Scientist: The target is a UPF0033 domain-containing protein from a Candidatus Bathyarchaeota archaeon, possibly just one domain of it: MSIKFEKIGEGHFLLEILGYTCPYPTLYTVKTLSKLSSGDLLEVVTDSRPSCETIPQTVEKKGYKVLGVTQIGKALWKMTIKI

The starting nanobody, numbered sequentially along its chain, is: QVQLQESGGGLVQAGGSLRLSCAASGTTDGYLGDGWYRQAPGKEREFVATIFMSGRTKYADSVKGRFTISRDNAKNTVYLQMNSLKPEDTAVYYCAVEKLDPRYPGGSVYYWGQGTQVTVSS

Predicted starting complex, target first:
Amino acid sequence: MSIKFEKIGEGHFLLEILGYTCPYPTLYTVKTLSKLSSGDLLEVVTDSRPSCETIPQTVEKKGYKVLGVTQIGKALWKMTIKI
Amino acid sequence: QVQLQESGGGLVQAGGSLRLSCAASGTTDGYLGDGWYRQAPGKEREFVATIFMSGRTKYADSVKGRFTISRDNAKNTVYLQMNSLKPEDTAVYYCAVEKLDPRYPGGSVYYWGQGTQVTVSS
């Protein structure tokens, strides 16, 4: 299990959440978004397939925009969220 | 395991300035932001300032315009520049780091330094 949050460019952040089951990836994503600024991009990487549905649904209800969800490995997904 | 060490406190006359430093050991993985808190004798610890990983800052009303928080990512160090100090600013100042942690219900935990004394004489 690991969690990594880092700046990867101006206004551009990466949150990597590996080895956690629902609801933890969604919980960490929401917590992290609350610390960012309007106009920032957050890339969320997880190996939790249920989170690929719950994260977009939850963050959009909170007013964030999901720009895409892409599978980047056999059991690895990336979501891009606009604050 | 995050270790925080404050420095830069001391005795200063009202109207003076001090710069506090807080050096963190360990990685910044999962850090959400850095902050300063203070505790005067007989009072509860209170918020002073925070700087988030995004660069956004927040200040207590009592210090706005006088205190400035900043961060040097290369040194993993956060600073608090305190200007126009008043006797009411006398307190032990603590730095804190908020870090994502799955073991806690809120999704994050705070790590605290040992504190540095700031005394402002009239």
């Amino acid at each position: 299990m690991s969690i990594k949050f880092e700046k990867i460019g101006e206004g551009h952040f990466l949150l990597e959440i590996l080895g956690y089951t629902c609801p933890y990836p969604t919980l960490y994503t929401v917590k992290t978004l609350s610390k960012l600024s309007s106009g920032d991009l957050l890339e969320v990487v997880t190996d939790s397939r249920p989170s690929c549905e719950t994260i977009p649904q939850t963050v959009e209800k909170k007013g964030y925009k999901v720009l895409g969800v892409t599978q980047i490995g056999k059991a690895l997904w990336k979501m891009t969220i606009k604050i | 395991q995050v270790q925080l060490q404050e420095s830069g406190g001391g005795l200063v006359q009202a109207g003076g300035s001090l710069r506090l430093s807080c050096a963190a050991s360990g990685t910044t993985d999962g850090y959400l932001g850095d902050g300063w808190y203070r505790q005067a004798p007989g009072k509860e610890r209170e918020f002073v300032a925070t700087i988030f990983m995004s660069g956004r800052t927040k200040y207590a009303d009592s210090v706005k315009g006088r205190f400035t928080i900043s961060r040097d990512n290369a040194k993993n160090t956060v600073y608090l520049q305190m200007n126009s100090l008043k006797p009411e600013d006398t307190a032990v100042y603590y730095c804190a780091v908020e870090k994502l942690d799955p073991r806690y219900p809120g999704g994050s935990v705070y790590y605290w330094g040992q504190g540095t004394q700031v005394t402002v004489s009239s």

Colleague: Every structure and effect here comes from comparing computed predictions, and none is measured.

Scientist: Is G30N, in CDR1, predicted to mature affinity?

Colleague: Yes, by a wide margin. Gly30 only grazes the target's Lys4 and Phe5, whereas Asn30 hydrogen-bonds to the backbone of Ile3 and Phe5 and rests against Ile3. An amide suits a strand's exposed backbone, so it probably anchors the loop. This becomes the template.

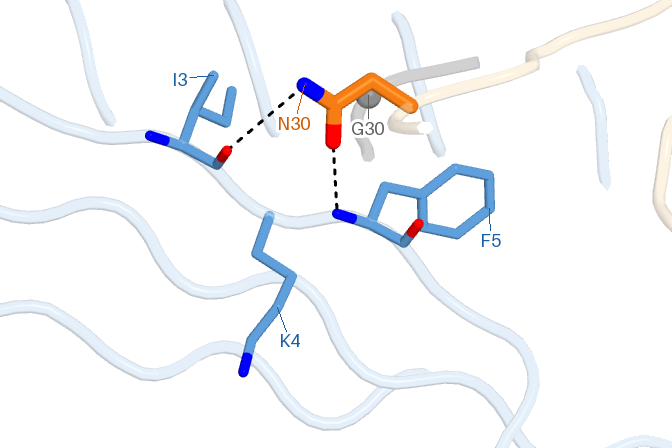
G30N beside target Ile3, Lys4 and Phe5, with the old side chain gray, the new one orange and target residues blue. Here and below, any dashes link polar atoms that lie close in one sampled model; some don't hold up in repeat predictions, and the text doesn't count them.

Scientist: Would the P105I variant, in CDR3, be expected to bind less well than the template?

Colleague: Yes, much less well. Pro105 lies against the target's Tyr20 and Tyr24, while isoleucine finds no lasting partner. The binder's Asp101 also loses its backbone hydrogen bond to target Tyr28. Proline probably both shapes the loop and fits the aromatic rings.

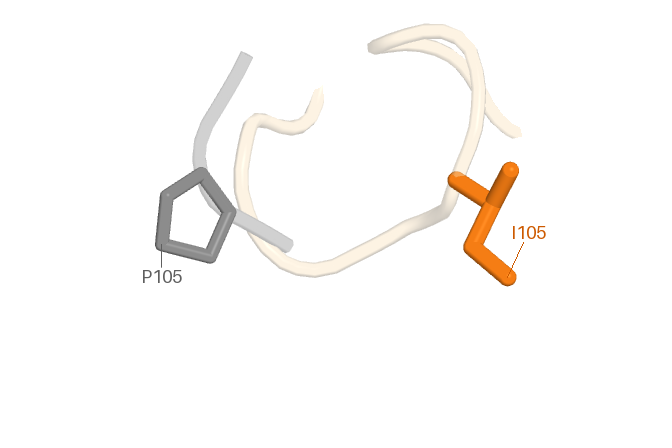
P105I, with the old binder laid onto the new pose and no target residue near enough to draw.

Scientist: Does predicted binding survive N30W in CDR1, F52E and S54Y in CDR2, and G107V in CDR3?

Colleague: No, it weakens sharply, and the complex cannot be placed reliably. Tryptophan removes the Asn30 amide, glutamate replaces a ring lying against target Lys35, and tyrosine adds bulk where serine bonds to target Lys35 and Ser37. Any of these, or the valine, could be responsible.

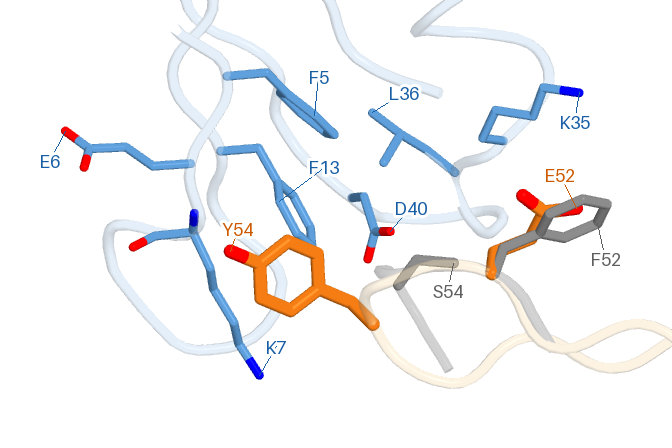
S54Y and F52E, laid onto the earlier design's pose, with target Phe5, Phe13, Lys35 and neighbors.

Scientist: Do Y31I in CDR1, M53V and S54G in CDR2, and V109T in CDR3 weaken or strengthen modelled binding?

Colleague: They strengthen it. Met53 spreads over the target's Phe5, Glu6, Lys7 and Phe13, while the shorter valine sits against Phe5 and Lys35. Gly54 uses its backbone to keep the links serine makes to target Lys35 and Ser37. Binder position 31 still only brushes Phe5, and 109 has no regular contact. A compact CDR2 may fit better, though no swap is isolated. All four enter the template.

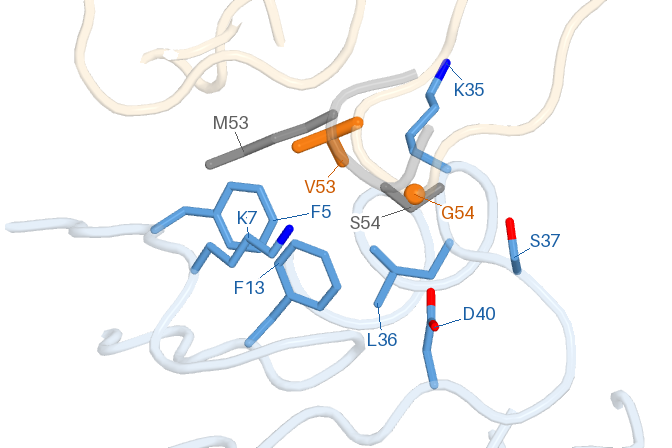
S54G and M53V with target Phe5, Phe13, Lys35, Ser37 and neighbors.

Scientist: What's the predicted verdict on L100F with G106P, both in CDR3: help, hindrance or neither?

Colleague: A large hindrance. Phe100 touches the same target residues as leucine: Ile3, Phe5, Tyr28 and Lys31. Pro106 settles against target Tyr24, Leu27 and Tyr28, but the backbone hydrogen bonds to Tyr28 from binder positions 101, 104 and 106 disappear. The added packing apparently cannot replace them.

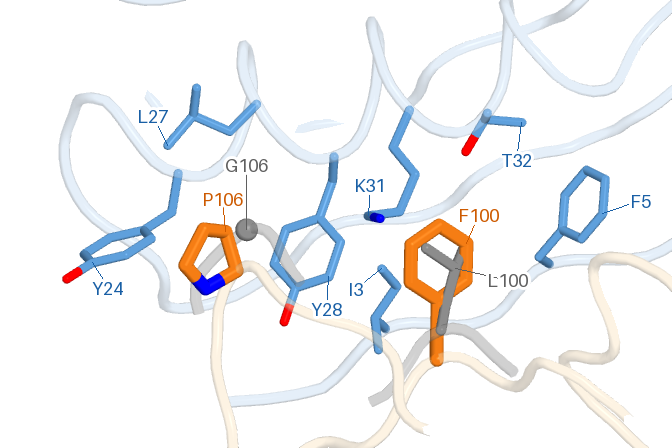
L100F and G106P with target Ile3, Phe5, Tyr24, Leu27, Tyr28 and neighbors.

Scientist: Frankly, is L100F alone bad news in the prediction?

Colleague: Yes, binding suffers, though less, which suggests Pro106 adds harm of its own. The ring also reaches target Leu15, but the binder's Asp101 lets go of target Tyr28, and its Val53 leaves Lys35. The extra bulk may nudge neighbors out of place.

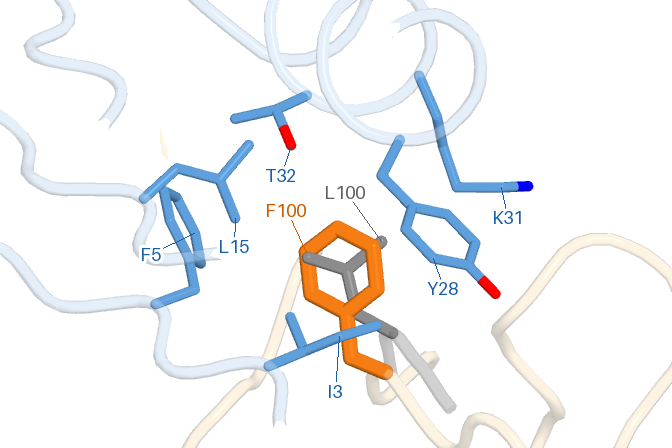
L100F with target Ile3, Phe5, Leu15, Tyr28, Lys31 and Thr32.

Scientist: Would I31V, R56M in CDR2, L100I and P105G count as maturing predicted affinity?

Colleague: No, they erode it, and the nanobody docks differently. Met56 gives up arginine's hydrogen bonds to the backbone of target Ser34 and Leu36, lying near Phe5 and Phe13 instead. Ile100 shifts from the target's Ile3 and Phe5 toward Tyr24 and Leu27, Val31 bonds to Tyr28 through its backbone, and Gly105 loses proline's contacts. With so much moving, no one swap can be blamed.

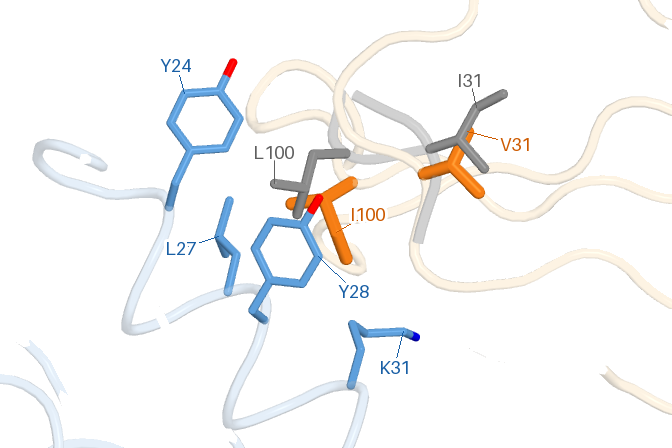
L100I and I31V, with the old binder laid onto the new pose, near target Tyr24, Leu27, Tyr28 and Lys31.

Scientist: Would a variant with G54D in CDR2 and E98D in CDR3 be expected to bind less well than the template?

Colleague: Yes, far less well. Asp54 bonds to target Ser37, but loses glycine's backbone link to Lys35 and puts a negative charge beside target Asp40. Asp98 keeps glutamate's salt bridge to Lys35. Repulsion at 54 is the likelier cause, although the shorter acid at 98 may contribute.

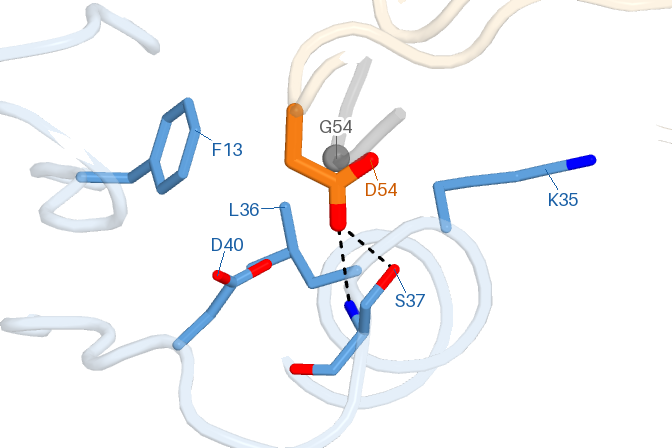
G54D with target Phe13, Lys35, Leu36, Ser37 and Asp40.

Scientist: In the model, does binding come through P102I and G106W, both in CDR3, intact?

Colleague: No, it falls steeply. Ile102 touches target Ile3, Tyr20 and Tyr28 but lacks proline's backbone hydrogen bond to Tyr20. The backbone at binder position 106 switches from target Tyr28 to Lys31, and the binder's Tyr104 releases Tyr28 too. Trading away a proline and a glycine probably reshapes the loop.

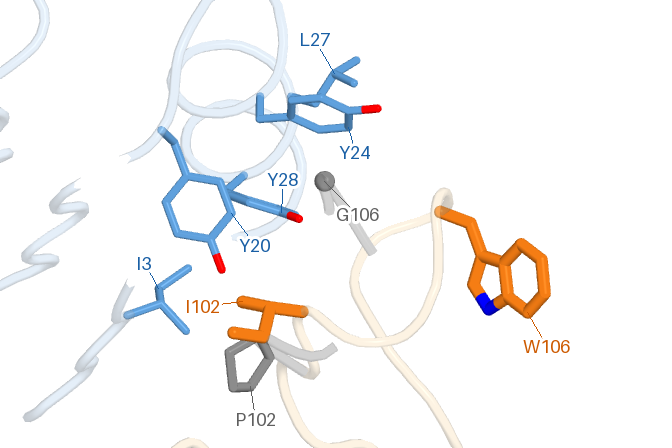
P102I and G106W with target Ile3, Tyr20, Tyr24, Leu27 and Tyr28.

Scientist: Does G106S by itself weaken or strengthen predicted binding?

Colleague: It weakens it. Even serine brings that switch from target Tyr28 to Lys31. The binder's Asp101 and Tyr104 lose their backbone bonds to Tyr28, and Pro102 loses its bond to Tyr20. The loop seems to need a conformation, or a close approach, that glycine allows.

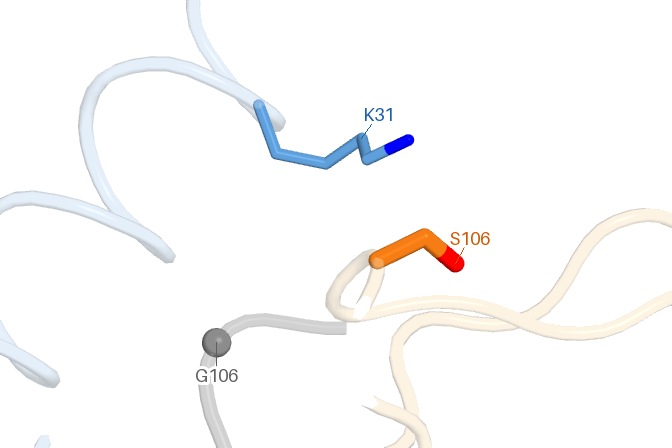
G106S, with the old binder laid onto the new pose, beside target Lys31.

Scientist: Next round: are I31Y, V53R, G54S and L100P a predicted help, a hindrance or neither?

Colleague: A severe hindrance, with no trustworthy docking. Tyr31 and Ser54 both appear in earlier templates, so I suspect the others more. Arginine brings positive charge to a spot beside target Lys35, and proline removes the leucine that rests on Ile3 and Phe5.

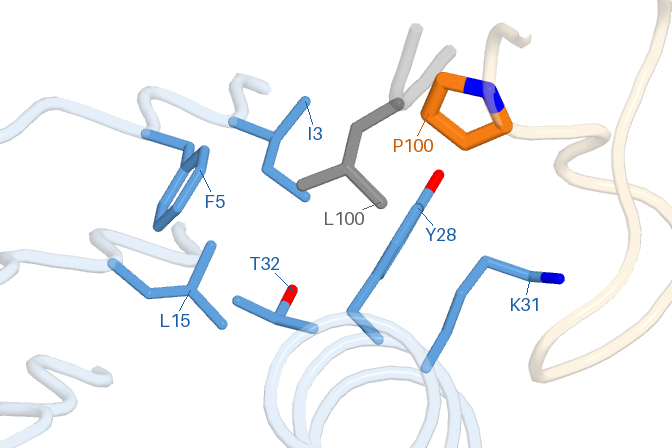
L100P, laid onto the earlier design's pose, with target Ile3, Phe5, Tyr28, Lys31 and neighbors.

Scientist: Be blunt: is E98M with G106D bad news for computed binding?

Colleague: Yes, it suffers badly. Met98 still touches target Lys35 but cannot form glutamate's salt bridge. Asp106 gains a salt bridge to Lys31, yet binder positions 101 and 106 lose their backbone bonds to target Tyr28. The new charge pair apparently doesn't cover those losses.

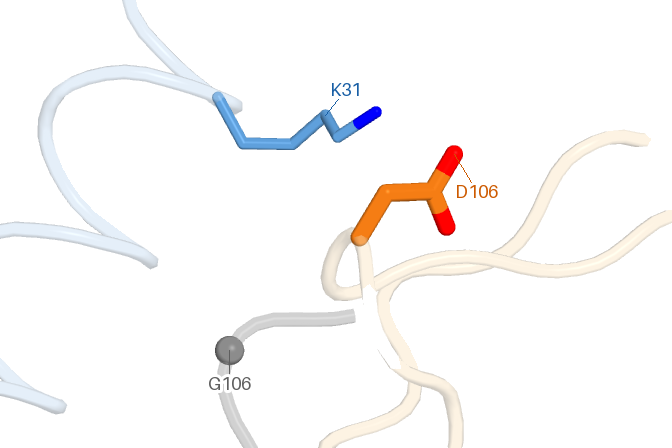
G106D, with the old binder laid onto the new pose, beside target Lys31.

Scientist: Do I31L, V53Q, G55Y in CDR2, and G107D mature affinity in the prediction?

Colleague: No, affinity declines. Gln53 leaves the target's Phe5 and Lys35 for Phe13, and the binder's Phe52 and Gly54 also part from Lys35. Leu31 and Tyr55 make only glancing contact. Asp107 forms a salt bridge with target Lys31, but CDR2 slipping off Lys35 may outweigh it.

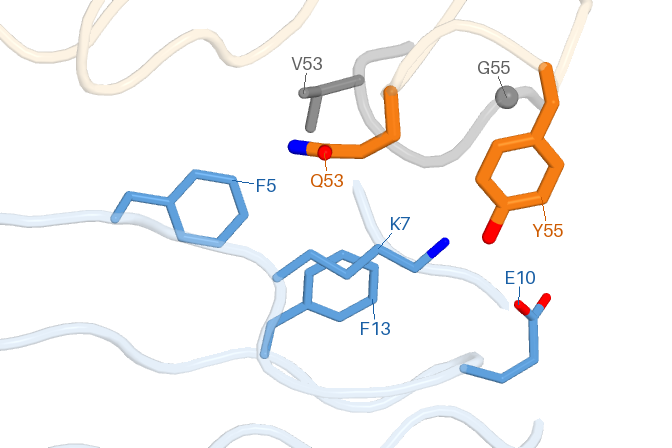
V53Q and G55Y, with the old binder laid onto the new pose, near target Phe5, Lys7, Glu10 and Phe13.

Scientist: Should L32Y in CDR1, with E98R, be expected to bind less well than the template?

Colleague: Yes, much less well, and no dependable complex emerges. Leu32 nestles among target Phe5, Lys31, Thr32 and Lys35, where tyrosine may be too large. Arginine replaces the acid paired with Lys35 and would probably repel it. Either could be enough.

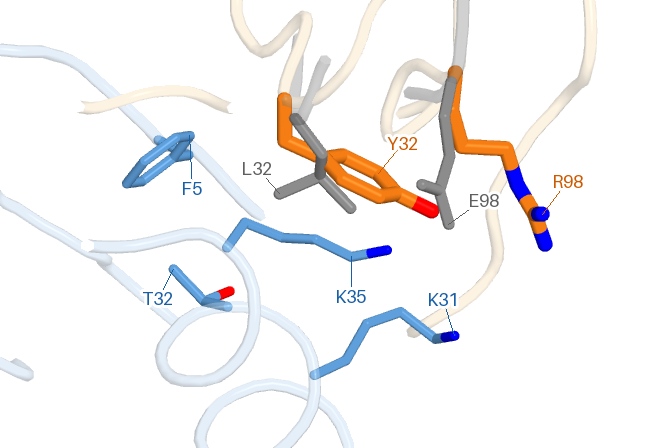
L32Y and E98R, laid onto the earlier design's pose, with target Phe5, Lys31, Thr32 and Lys35.

Scientist: Does modelled binding survive R56Y, P105D, G106E and G107I?

Colleague: No, it drops heavily, and the binder takes another orientation. Tyr56 leaves the backbone of target Ser34 and Leu36 for Phe5, Lys7 and Phe13. Asp105 loses proline's tyrosine contacts, Glu106 abandons target Tyr28 for Lys31 and Lys62, and Ile107 only skims Lys31. That fits the earlier losses at 105 and 106, without singling out a cause.

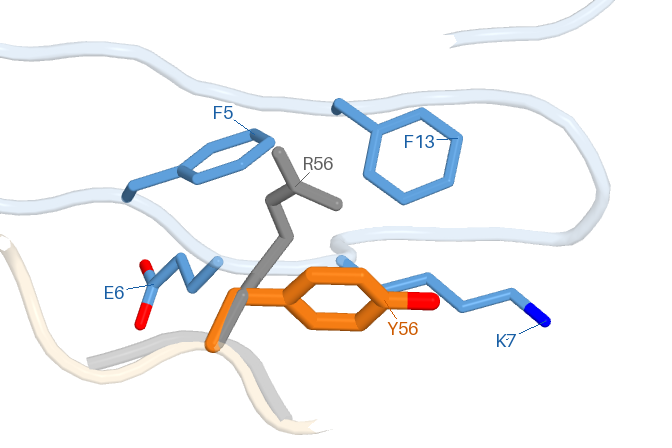
R56Y, with the old binder laid onto the new pose, near target Phe5, Glu6, Lys7 and Phe13.

Scientist: Do K99A and Y104I, both in CDR3, weaken or strengthen predicted binding?

Colleague: They strengthen it, though the contacts don't explain why. Neither lysine nor alanine at 99 engages the target consistently, and Ile104 keeps tyrosine's backbone bond to target Tyr28. The binder's Pro105 even loses touch with Tyr20. Removing a positive charge might suit this lysine-bearing surface, but that is conjecture. Both swaps are kept.

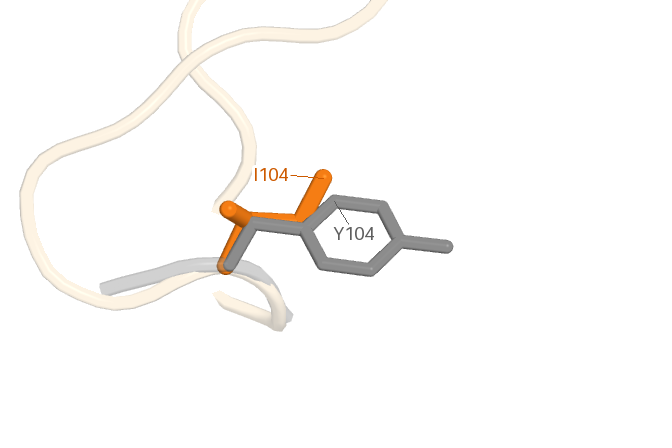
Y104I, with no target residue near enough to draw.

Scientist: Which design comes out best overall?

Colleague: That one, carrying G30N, Y31I, M53V, S54G, K99A, Y104I and V109T. Its interface is modelled confidently, and it is predicted to bind far better than the start: QVQLQESGGGLVQAGGSLRLSCAASGTTDNILGDGWYRQAPGKEREFVATIFVGGRTKYADSVKGRFTISRDNAKNTVYLQMNSLKPEDTAVYYCAVEALDPRIPGGSTYYWGQGTQVTVSS

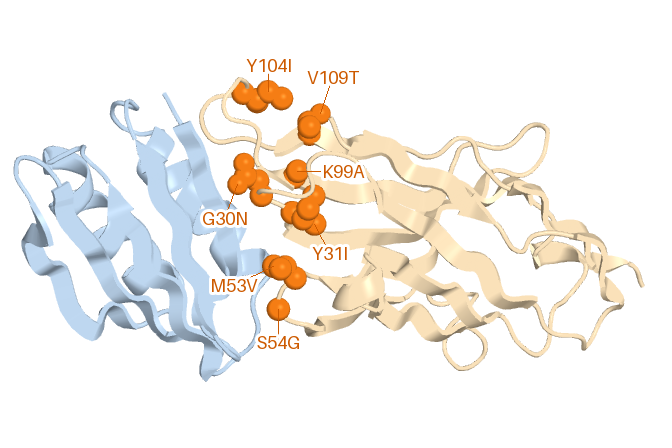
The whole final complex, target pale blue and binder pale orange, with side chains that differ from the start as orange spheres.

Scientist: So what does this target want from a binder?

Colleague: The predictions favor an amide at binder position 30, bonding to the target strand at Ile3 and Phe5. They favor medium-sized hydrophobic side chains, Leu32, Val53 and Leu100, between that strand and the helix bearing target Lys31 and Lys35, with the binder's Glu98 pairing with those lysines. In CDR2, Phe52 lies against target Lys35, Gly54 bonds to Lys35 and Ser37, and Arg56 reaches the backbone of Ser34.

In CDR3, they favor keeping Pro102, Pro105 and Gly106, which seem to shape the loop so that the backbone at 101, 104 and 106 bonds to target Tyr28.

They disfavor any side chain tried at 106, isoleucine at 105 and an aromatic ring at 100. Less certainly, since those swaps come in groups, they disfavor bulk at 32, an acid near target Asp40 and positive charge facing Lys35. Extra contacts don't appear to pay when they cost the binder its backbone hydrogen bonds.